# Nanobody edits against a phage tail assembly protein

Target, a phage tail assembly protein from Pseudomonadota: MNLNDNNDPGVIDVTPKPSSAPNNAAGEVTLDTPVQRGSQTITKVVVRKPRSGELRGTSLSALMQMDVIALTMVLPRVTVPTLTKPEIEALEPSDLAQLGAEMVNFLLPSADRIPASQST

Starting nanobody, numbered sequentially along the chain: ELQLVESGGGLVQAGGSLTVSCAASGRPLVPFVIGWSRQAPGKERELVAVIIYFGILDYADTVKGRFTISRDNAKNTLYLQMNSLKPEDTAMYYCAARPYSRKNQEYWGQGTQVTVSG

Structure prediction before any mutation:
Amino acid sequence: MNLNDNNDPGVIDVTPKPSSAPNNAAGEVTLDTPVQRGSQTITKVVVRKPRSGELRGTSLSALMQMDVIALTMVLPRVTVPTLTKPEIEALEPSDLAQLGAEMVNFLLPSADRIPASQST
Amino acid sequence: ELQLVESGGGLVQAGGSLTVSCAASGRPLVPFVIGWSRQAPGKERELVAVIIYFGILDYADTVKGRFTISRDNAKNTLYLQMNSLKPEDTAMYYCAARPYSRKNQEYWGQGTQVTVSG
């Protein structure tokens, strides 16, 4: 498990450059490190839009902050193919972040709430 | 659409301090790699500081120990605290964001000018 290895976190360059991003469908992630499941190798995972009951045990606030505990609790409920909690816990941090970003994107209507320092 | 607006630039004496801010609107910043780049006159834009997944920070060697990047998720705002400023830090400072997922969409602010005299 490499979750606590910070020696080379994979710095993502924000310098402008030509568009070269892969064409993924909404919610789809191609894992940088595929999940091994016996004779299966899982390379692509889709995060589908969660239903409210699938958020149980955590909060929208924690998910919107991409809290690792919150992601670990919810992602097994909304990944296709279903990734188990141990499989989520074994992901490389970059893959967990990709799945979490797709989760947050599906929560965007909730994320458009007026910030606490602003009123109507 | 995510929109980024920088502020807080200005003229400062060498050895001084300045904080620049980047207010984001339209979407939360959380699912993005976010950071600061700068461009001095006649030079290429260079990465200064970045926040990547799970709070990991990285800095250009030229600013380590002097600059601090931070974010306030409640205000959807990114900050760069610049201490011990040098004339070579003079540049237009840009806020930038890119999603963590393979949706490679870059968003840039208009920039805020930082000028270090002396």

All structures and binding outcomes here are computed rather than measured.

## Round 1: R98Y/S101R

If the binder is given R98Y/S101R, it is predicted to bind worse than the starting design, the initial baseline. In CDR3, Ser101 packs against and hydrogen-bonds to target Glu102, while Arg98 has no stable partner. Arginine could in principle pair with that glutamate, but the variant cannot be placed reliably, and neither edit can be singled out. Both are dropped.

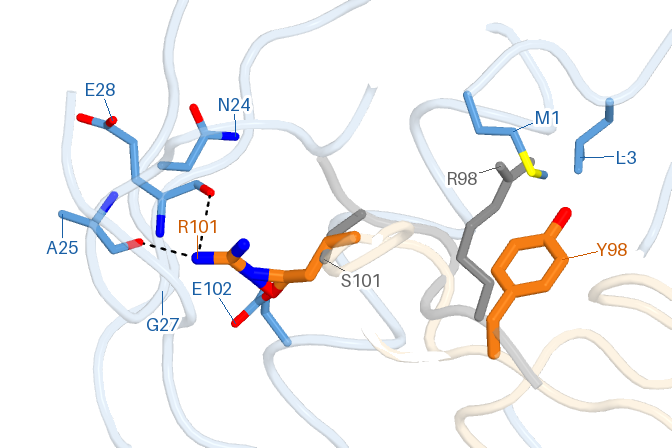
R98Y/S101R with target residues including Asn24, Glu28 and Glu102, showing old side chains in gray, new ones in orange and target residues in blue. Dashes in these pictures mark polar contacts in a single prediction; the description keeps to bonds found in a majority of the models.

## Round 2: I52L/R98K

Predicted consequence of I52L/R98K: roughly preserved binding. Ile52 in CDR2 rests on target Pro9, whereas Leu52, in a shifted pose, only grazes target Gly10. Lys98 keeps the positive charge in CDR3 and brushes target Leu3, Asn4 and Asp5. These conservative swaps appear tolerated, but the baseline stays.

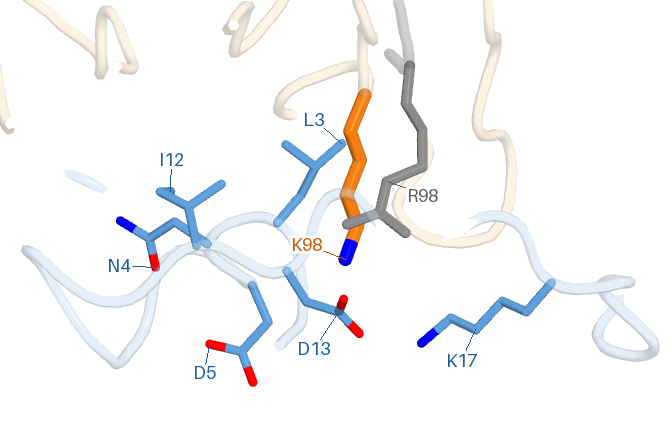
R98K with target Leu3, Asn4, Asp5, Ile12, Asp13 and Lys17.

## Round 3: D58E

The computed verdict on D58E is essentially unchanged binding. Asp58 in CDR2 just reaches target Val11, and the longer Glu58 finds no lasting partner. The pose shifts and binder Phe54 picks up target Met66, with no clear net benefit. The edit is not kept.

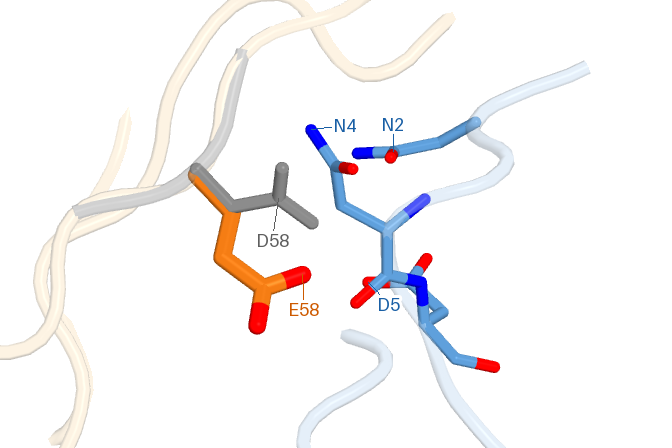
D58E with target Asn2, Asn4 and Asp5, the old binder overlaid on the new pose.

## Round 4: R98Y/K103L

With R98Y/K103L, the binder is expected to bind far worse. Neither CDR3 residue holds the target steadily in the baseline, and the variant has no dependable pose, so contacts do not explain the drop. Trading two positive charges for more hydrophobic groups may alter the loop's shape or electrostatics. The baseline stands.

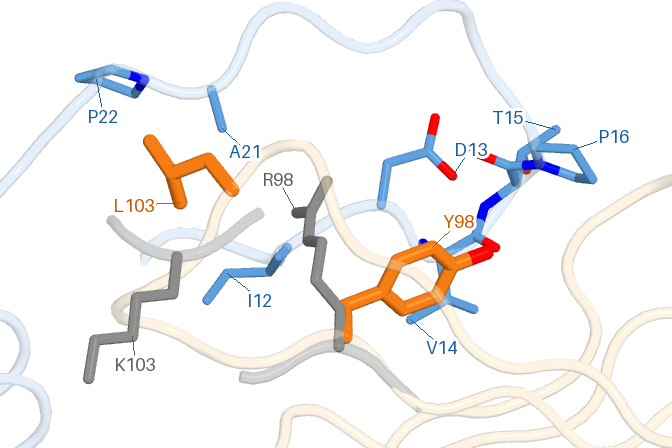
R98Y/K103L overlaid on the earlier pose, with target Ile12 through Pro16, Ala21 and Pro22.

## Round 5: V50I/I52L

The modelled consequence of V50I/I52L is largely preserved binding. In CDR2, Val50 skims target Val11, Ile12 and Val14, and the larger Ile50 settles against Ile12, but position 52 loses target Pro9. Binder Asn73 gains a hydrogen bond to target Gln65, and binder Arg27 and Asn104 bond to the target backbone at Asp112 and Ala21, respectively. The added contacts bring no clear advantage, and neither edit is retained.

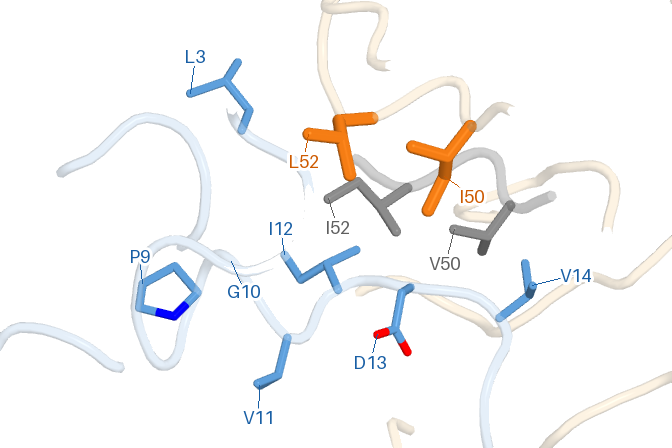
V50I/I52L with target Leu3 and Pro9 through Val14.

## Round 6: F54M/D58N

The predicted verdict on F54M/D58N is reduced binding. Phe54 in CDR2 lies against a hydrophobic patch of target Val68, Pro93, Leu96 and Ala97, while binder Asp58 hardly meets target Val11. Flexible methionine may cover the patch less well than a flat ring, though the new pose is uncertain and the lost charge at 58 could also matter. Both edits are discarded.

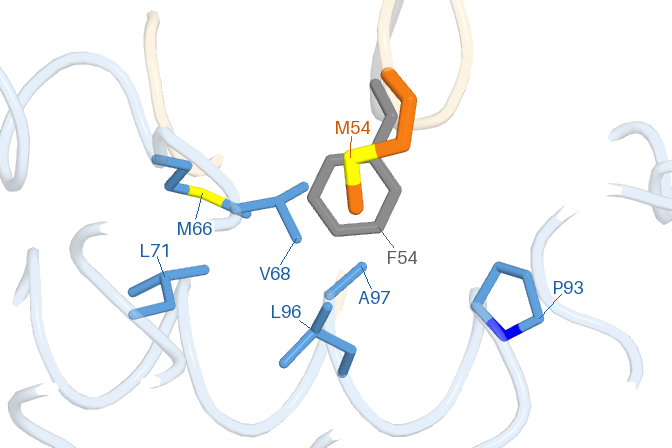
F54M overlaid on the earlier pose, with target Met66, Val68, Leu71, Pro93, Leu96 and Ala97.

## Round 7: S101R/N104H

Given S101R/N104H, the binder is expected to bind worse. These CDR3 edits replace Ser101, which hydrogen-bonds to target Glu102, and Asn104, which leans on target Ala21. No trustworthy pose emerges. Both variants carrying S101R have now lost ground, suggesting that a small polar residue fits better, although neither isolates the edit. The baseline is unchanged.

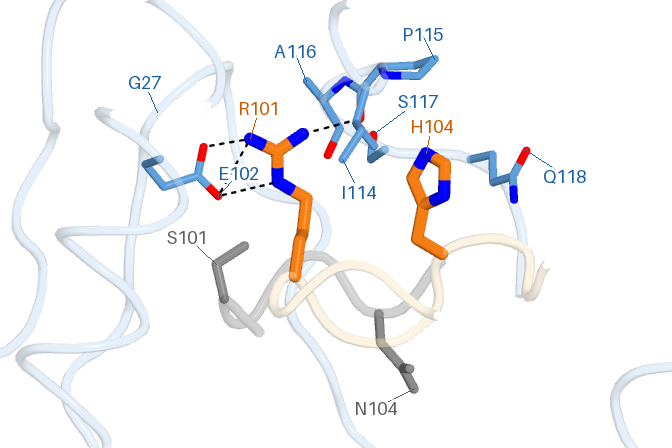
S101R/N104H with target Gly27, Glu102 and Ile114 through Gln118.

## Round 8: A96S

Expected consequence of A96S: weakened binding. Ala96, at the base of CDR3, has no persistent target contact, and the serine variant's placement is unresolved. The effect may be indirect, with the added hydroxyl disturbing the packing that supports the loop. Alanine stays.

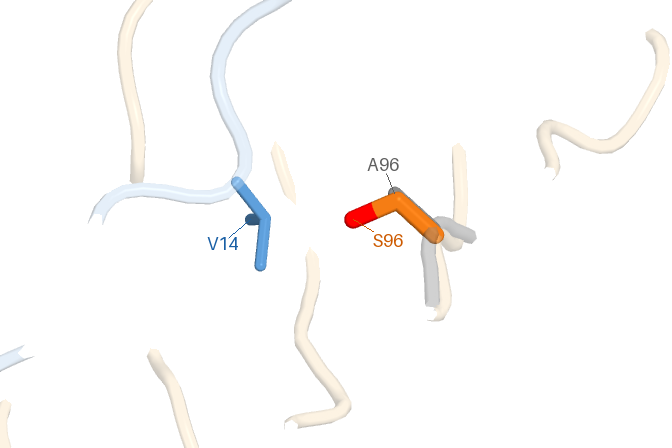
A96S overlaid on the earlier pose, with target Val14.

## Round 9: K103D

The modelled verdict on K103D is reduced binding. Lys103 in CDR3 has no regular partner and the variant has no reliable pose, so no specific contact accounts for this. One possibility is that the reversed charge is unfavorable near acidic target residues such as Glu102. The baseline keeps its lysine.

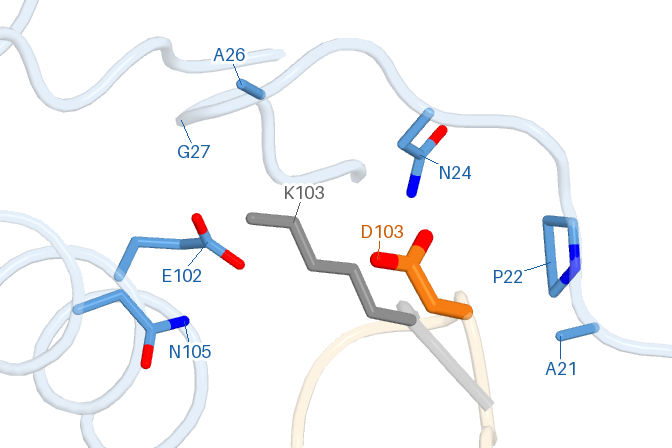
K103D overlaid on the earlier pose, with target residues including Ala21, Asn24, Glu102 and Asn105.

## Round 10: Y100I

If the binder is given Y100I, it is predicted to bind better. Tyr100 in CDR3 sits against target Met66, Ala97 and Ala101. Ile100 keeps these and adds target Gln98, while the pose shifts and binder Arg27 gains a hydrogen bond to target Asn105. Alanines leave a shallow nonpolar surface on a helix, which a compact branched side chain may fit more closely than a long phenol. This becomes the baseline.

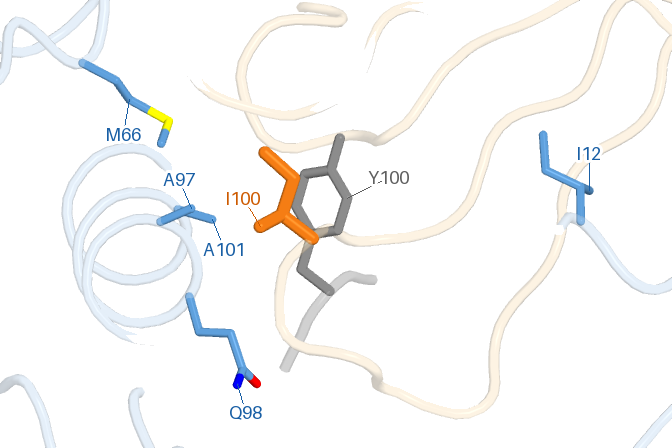
Y100I with target Ile12, Met66, Ala97, Gln98 and Ala101.

## Round 11: V30F/R102V

The computed consequence of V30F/R102V is greatly weakened binding. In the baseline, Val30 in CDR1 contacts target Met66, and Arg102 in CDR3 forms a salt bridge with target Asp32. Valine cannot make that bridge, and phenylalanine may crowd the methionine. The variant lacks a credible pose, and either edit could be responsible. Neither is kept.

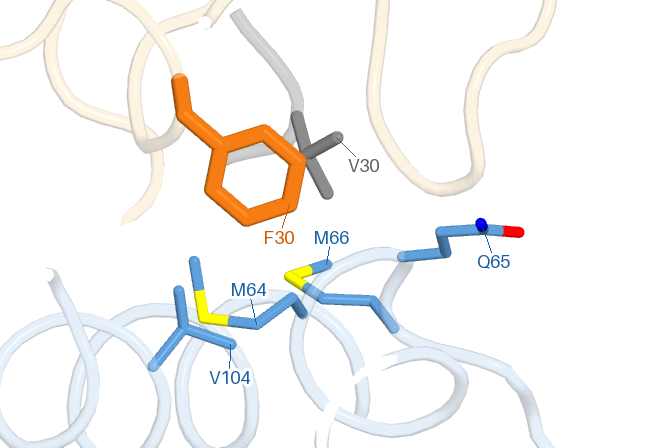
V30F with target Met64, Gln65, Met66 and Val104.

## Round 12: V50T

The verdict on V50T is little change in predicted binding. Val50 in CDR2 now only brushes target Gly10, and threonine, similar in shape but polar, makes no consistent contact. The pose shifts, and binder Lys103 hydrogen-bonds to the backbone of target Asn24. Together with round 5, this suggests that position 50 contributes little. The baseline holds.

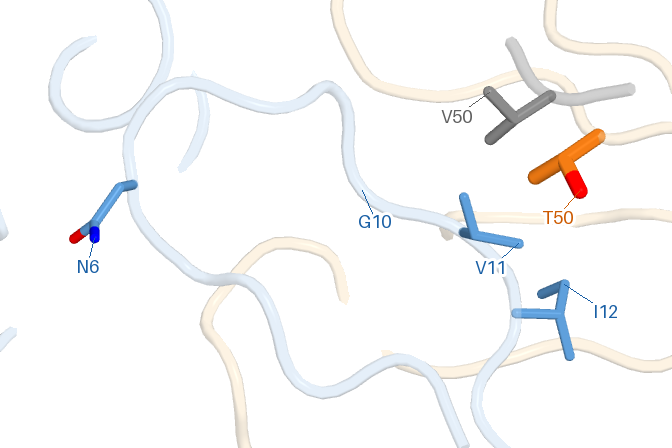
V50T with target Asn6, Gly10, Val11 and Ile12.

## Round 13: P31L/V33D

With P31L/V33D, the binder is expected to bind better. In CDR1, Leu31 keeps proline's contacts with target Ala101 and Val104 and also reaches target Ile114. Binder Val33 only grazes target Ile12, and Asp33 has no stable partner.

As the pose shifts, binder Arg27 leaves target Asn105 to lie against target Asp112 and hydrogen-bond to the backbone there and at Arg113. Binder Ile100 loses target Met66, and binder Arg102 loses its bridge to target Asp32. Leucine may help by spanning the target's helix and C-terminal segment, but its share cannot be separated from that of Asp33. Both edits enter the baseline.

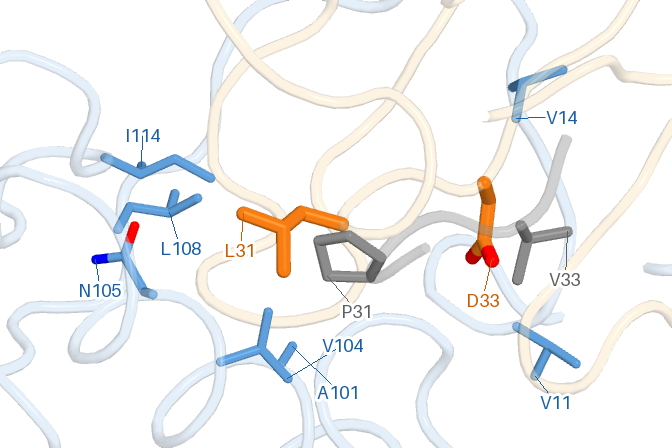
P31L/V33D with target residues including Val11, Ala101, Val104 and Ile114.

## Round 14: F54K

Predicted consequence of F54K: greatly weakened binding. Phe54 in CDR2 covers target Val68, Leu71, Pro93, Leu96 and Ala97, and the lysine variant finds no convincing placement. The edit probably removes good ring packing while bringing a charge to a nonpolar patch. This agrees with the methionine variant in round 6, and here the edit stands alone. Phenylalanine stays.

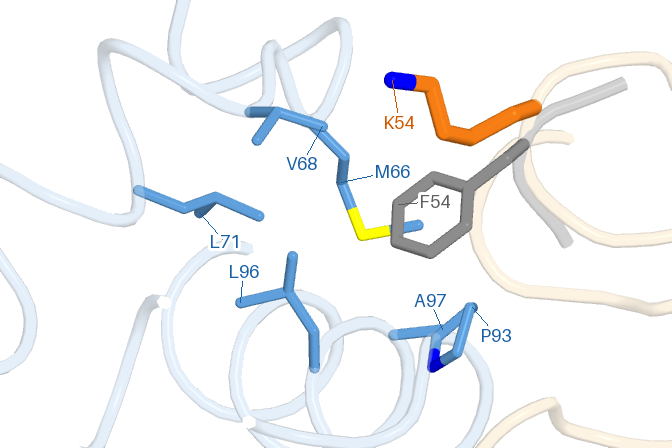
F54K with target Met66, Val68, Leu71, Pro93, Leu96 and Ala97.

## Round 15: L31Y/N104R

The computed verdict on L31Y/N104R is sharply reduced binding. The binder adopts a different pose. In CDR1, Tyr31 keeps target Ala101 but exchanges leucine's contacts with target Val104 and Ile114 for packing and hydrogen bonds with target Glu102 and Asn105. In CDR3, Asn104 rests on target Ala21 and Pro22, whereas Arg104 scarcely reaches target Asp5. The new hydrogen bonds apparently fail to repay the lost packing, though neither edit can be blamed alone. Both are dropped.

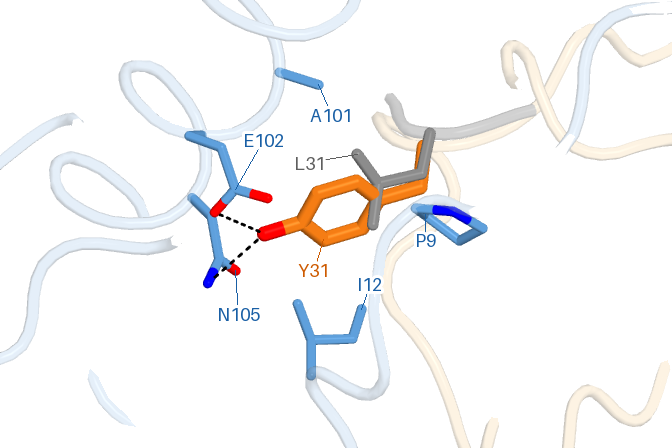
L31Y with target Pro9, Ile12, Ala101, Glu102 and Asn105, the old binder overlaid on the new pose.

## Round 16: V30L/R102I

Given V30L/R102I, the binder is predicted to bind far worse. In this baseline, Arg102 in CDR3 forms a salt bridge with target Glu102 and hydrogen-bonds to the target backbone at Ile114 and Pro115. Ile102 merely rests against target Ile114. In CDR1, Leu30 keeps target Met66 and trades Gln65 for Met64, while the shifted pose costs binder Arg27 its packing against target Arg113.

Losing the arginine's polar bonds is a plausible cause here and in round 11, but both variants also change position 30. The baseline remains.

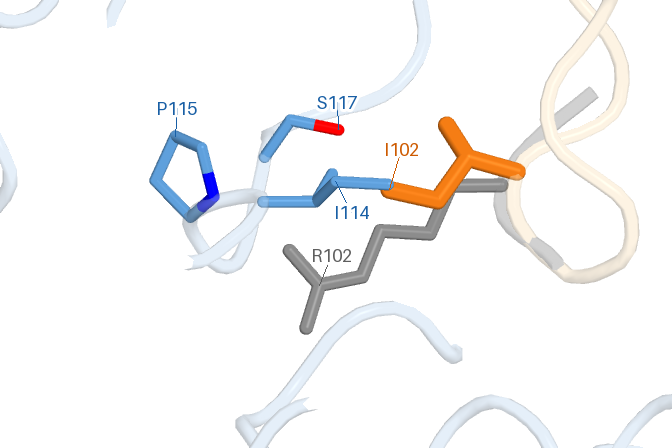
R102I with target Ile114, Pro115 and Ser117, the old binder overlaid on the new pose.

## Round 17: V30I

The modelled consequence of V30I is strengthened binding. Val30 in CDR1 lies against target Gln65 and Met66, yet Ile30 only skims these and Met64, so its own contacts do not explain the gain. Elsewhere, binder Leu31 adds packing with target Asn105, and binder Arg102 with target Ala116. The slightly larger side chain, still beta-branched, may help other residues seat. V30I joins the baseline.

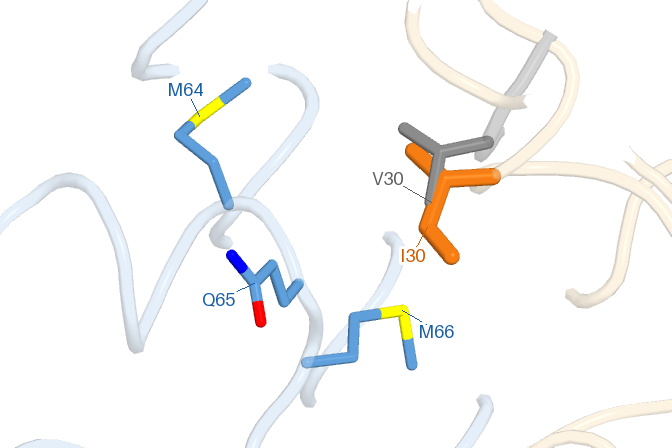
V30I with target Met64, Gln65 and Met66.

## Round 18: Q105W

The predicted verdict on Q105W is greatly reduced binding. Gln105 in CDR3 lightly touches target Ile114 and Pro115, and the tryptophan variant cannot be positioned with confidence. The bulky indole may crowd this part of the interface or reshape the loop. The edit is not kept.

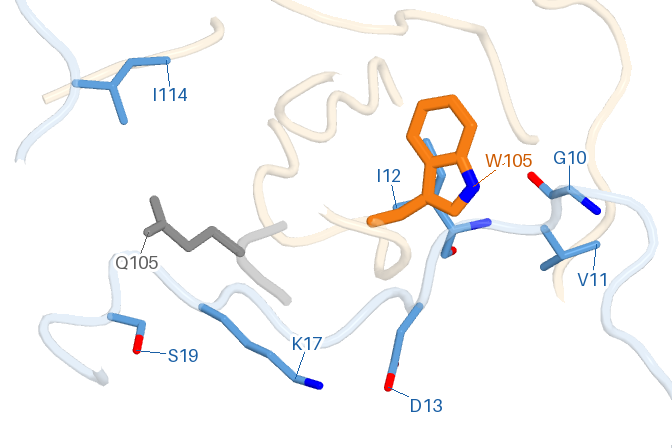
Q105W overlaid on the earlier pose, with target residues including Ile12, Asp13, Lys17 and Ile114.

## Round 19: F32I

If the binder is given F32I, it is expected to bind far worse. Phe32 in CDR1 presses against target Ile114, and the variant yields no reliable pose. Since isoleucine is also hydrophobic, the ring's reach or shape probably matters, either for that contact or for supporting CDR1. The baseline keeps Phe32.

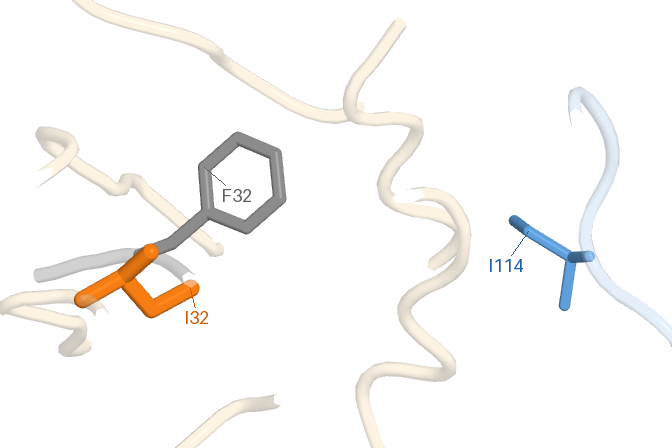
F32I with target Ile114.

## Final design: V30I/P31L/V33D/Y100I

The best design carries the edits from rounds 10, 13 and 17. It is predicted to bind far better than the start, with moderate confidence in its modelled interface.

Final sequence: ELQLVESGGGLVQAGGSLTVSCAASGRPLILFDIGWSRQAPGKERELVAVIIYFGILDYADTVKGRFTISRDNAKNTLYLQMNSLKPEDTAMYYCAARPISRKNQEYWGQGTQVTVSG

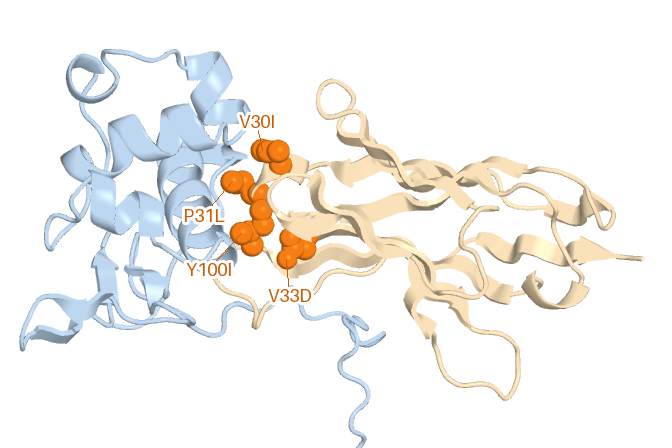
The whole final complex, with the target pale blue, the binder pale orange and the side chains changed by V30I/P31L/V33D/Y100I as orange spheres.

## What this target wants from a binder

The predictions favor well-fitted hydrophobic side chains along the target helix from Pro93 to Asn105. In CDR2, that means an aromatic Phe54 on the patch formed by target Met66, Val68, Leu71, Pro93, Leu96 and Ala97. Binder Tyr53, never edited, lies beside it on target Pro93, Ser94 and Ala97. In CDR3, compact Ile100 is preferred to tyrosine over target Ala97 and Ala101.

In CDR1, they favor isoleucine over valine at 30, an aliphatic Leu31 between the target's helix and Ile114 (introduced only together with Asp33), and an aromatic Phe32 against that same target isoleucine. Binder Pro28 on target Leu108 and framework Trp108 on target Val14 and Pro16 add packing, though neither was varied.

Polar contacts complete the modelled interface. The binder's small Ser101 and positive Arg102 both engage target Glu102, while its Arg27 and Arg102 hydrogen-bond to the target backbone from Arg113 to Pro115. The case for keeping positions 101 and 102 rests on paired edits.

The predictions disfavor lysine at binder position 54, isoleucine at 32, tryptophan at 105 and, from paired edits only, tyrosine at 31, arginine at 101 and hydrophobic replacements at 102. They also favor keeping Ala96, Lys103 and probably a positive residue at 98, since a CDR3 position without a lasting target contact is not necessarily free to change.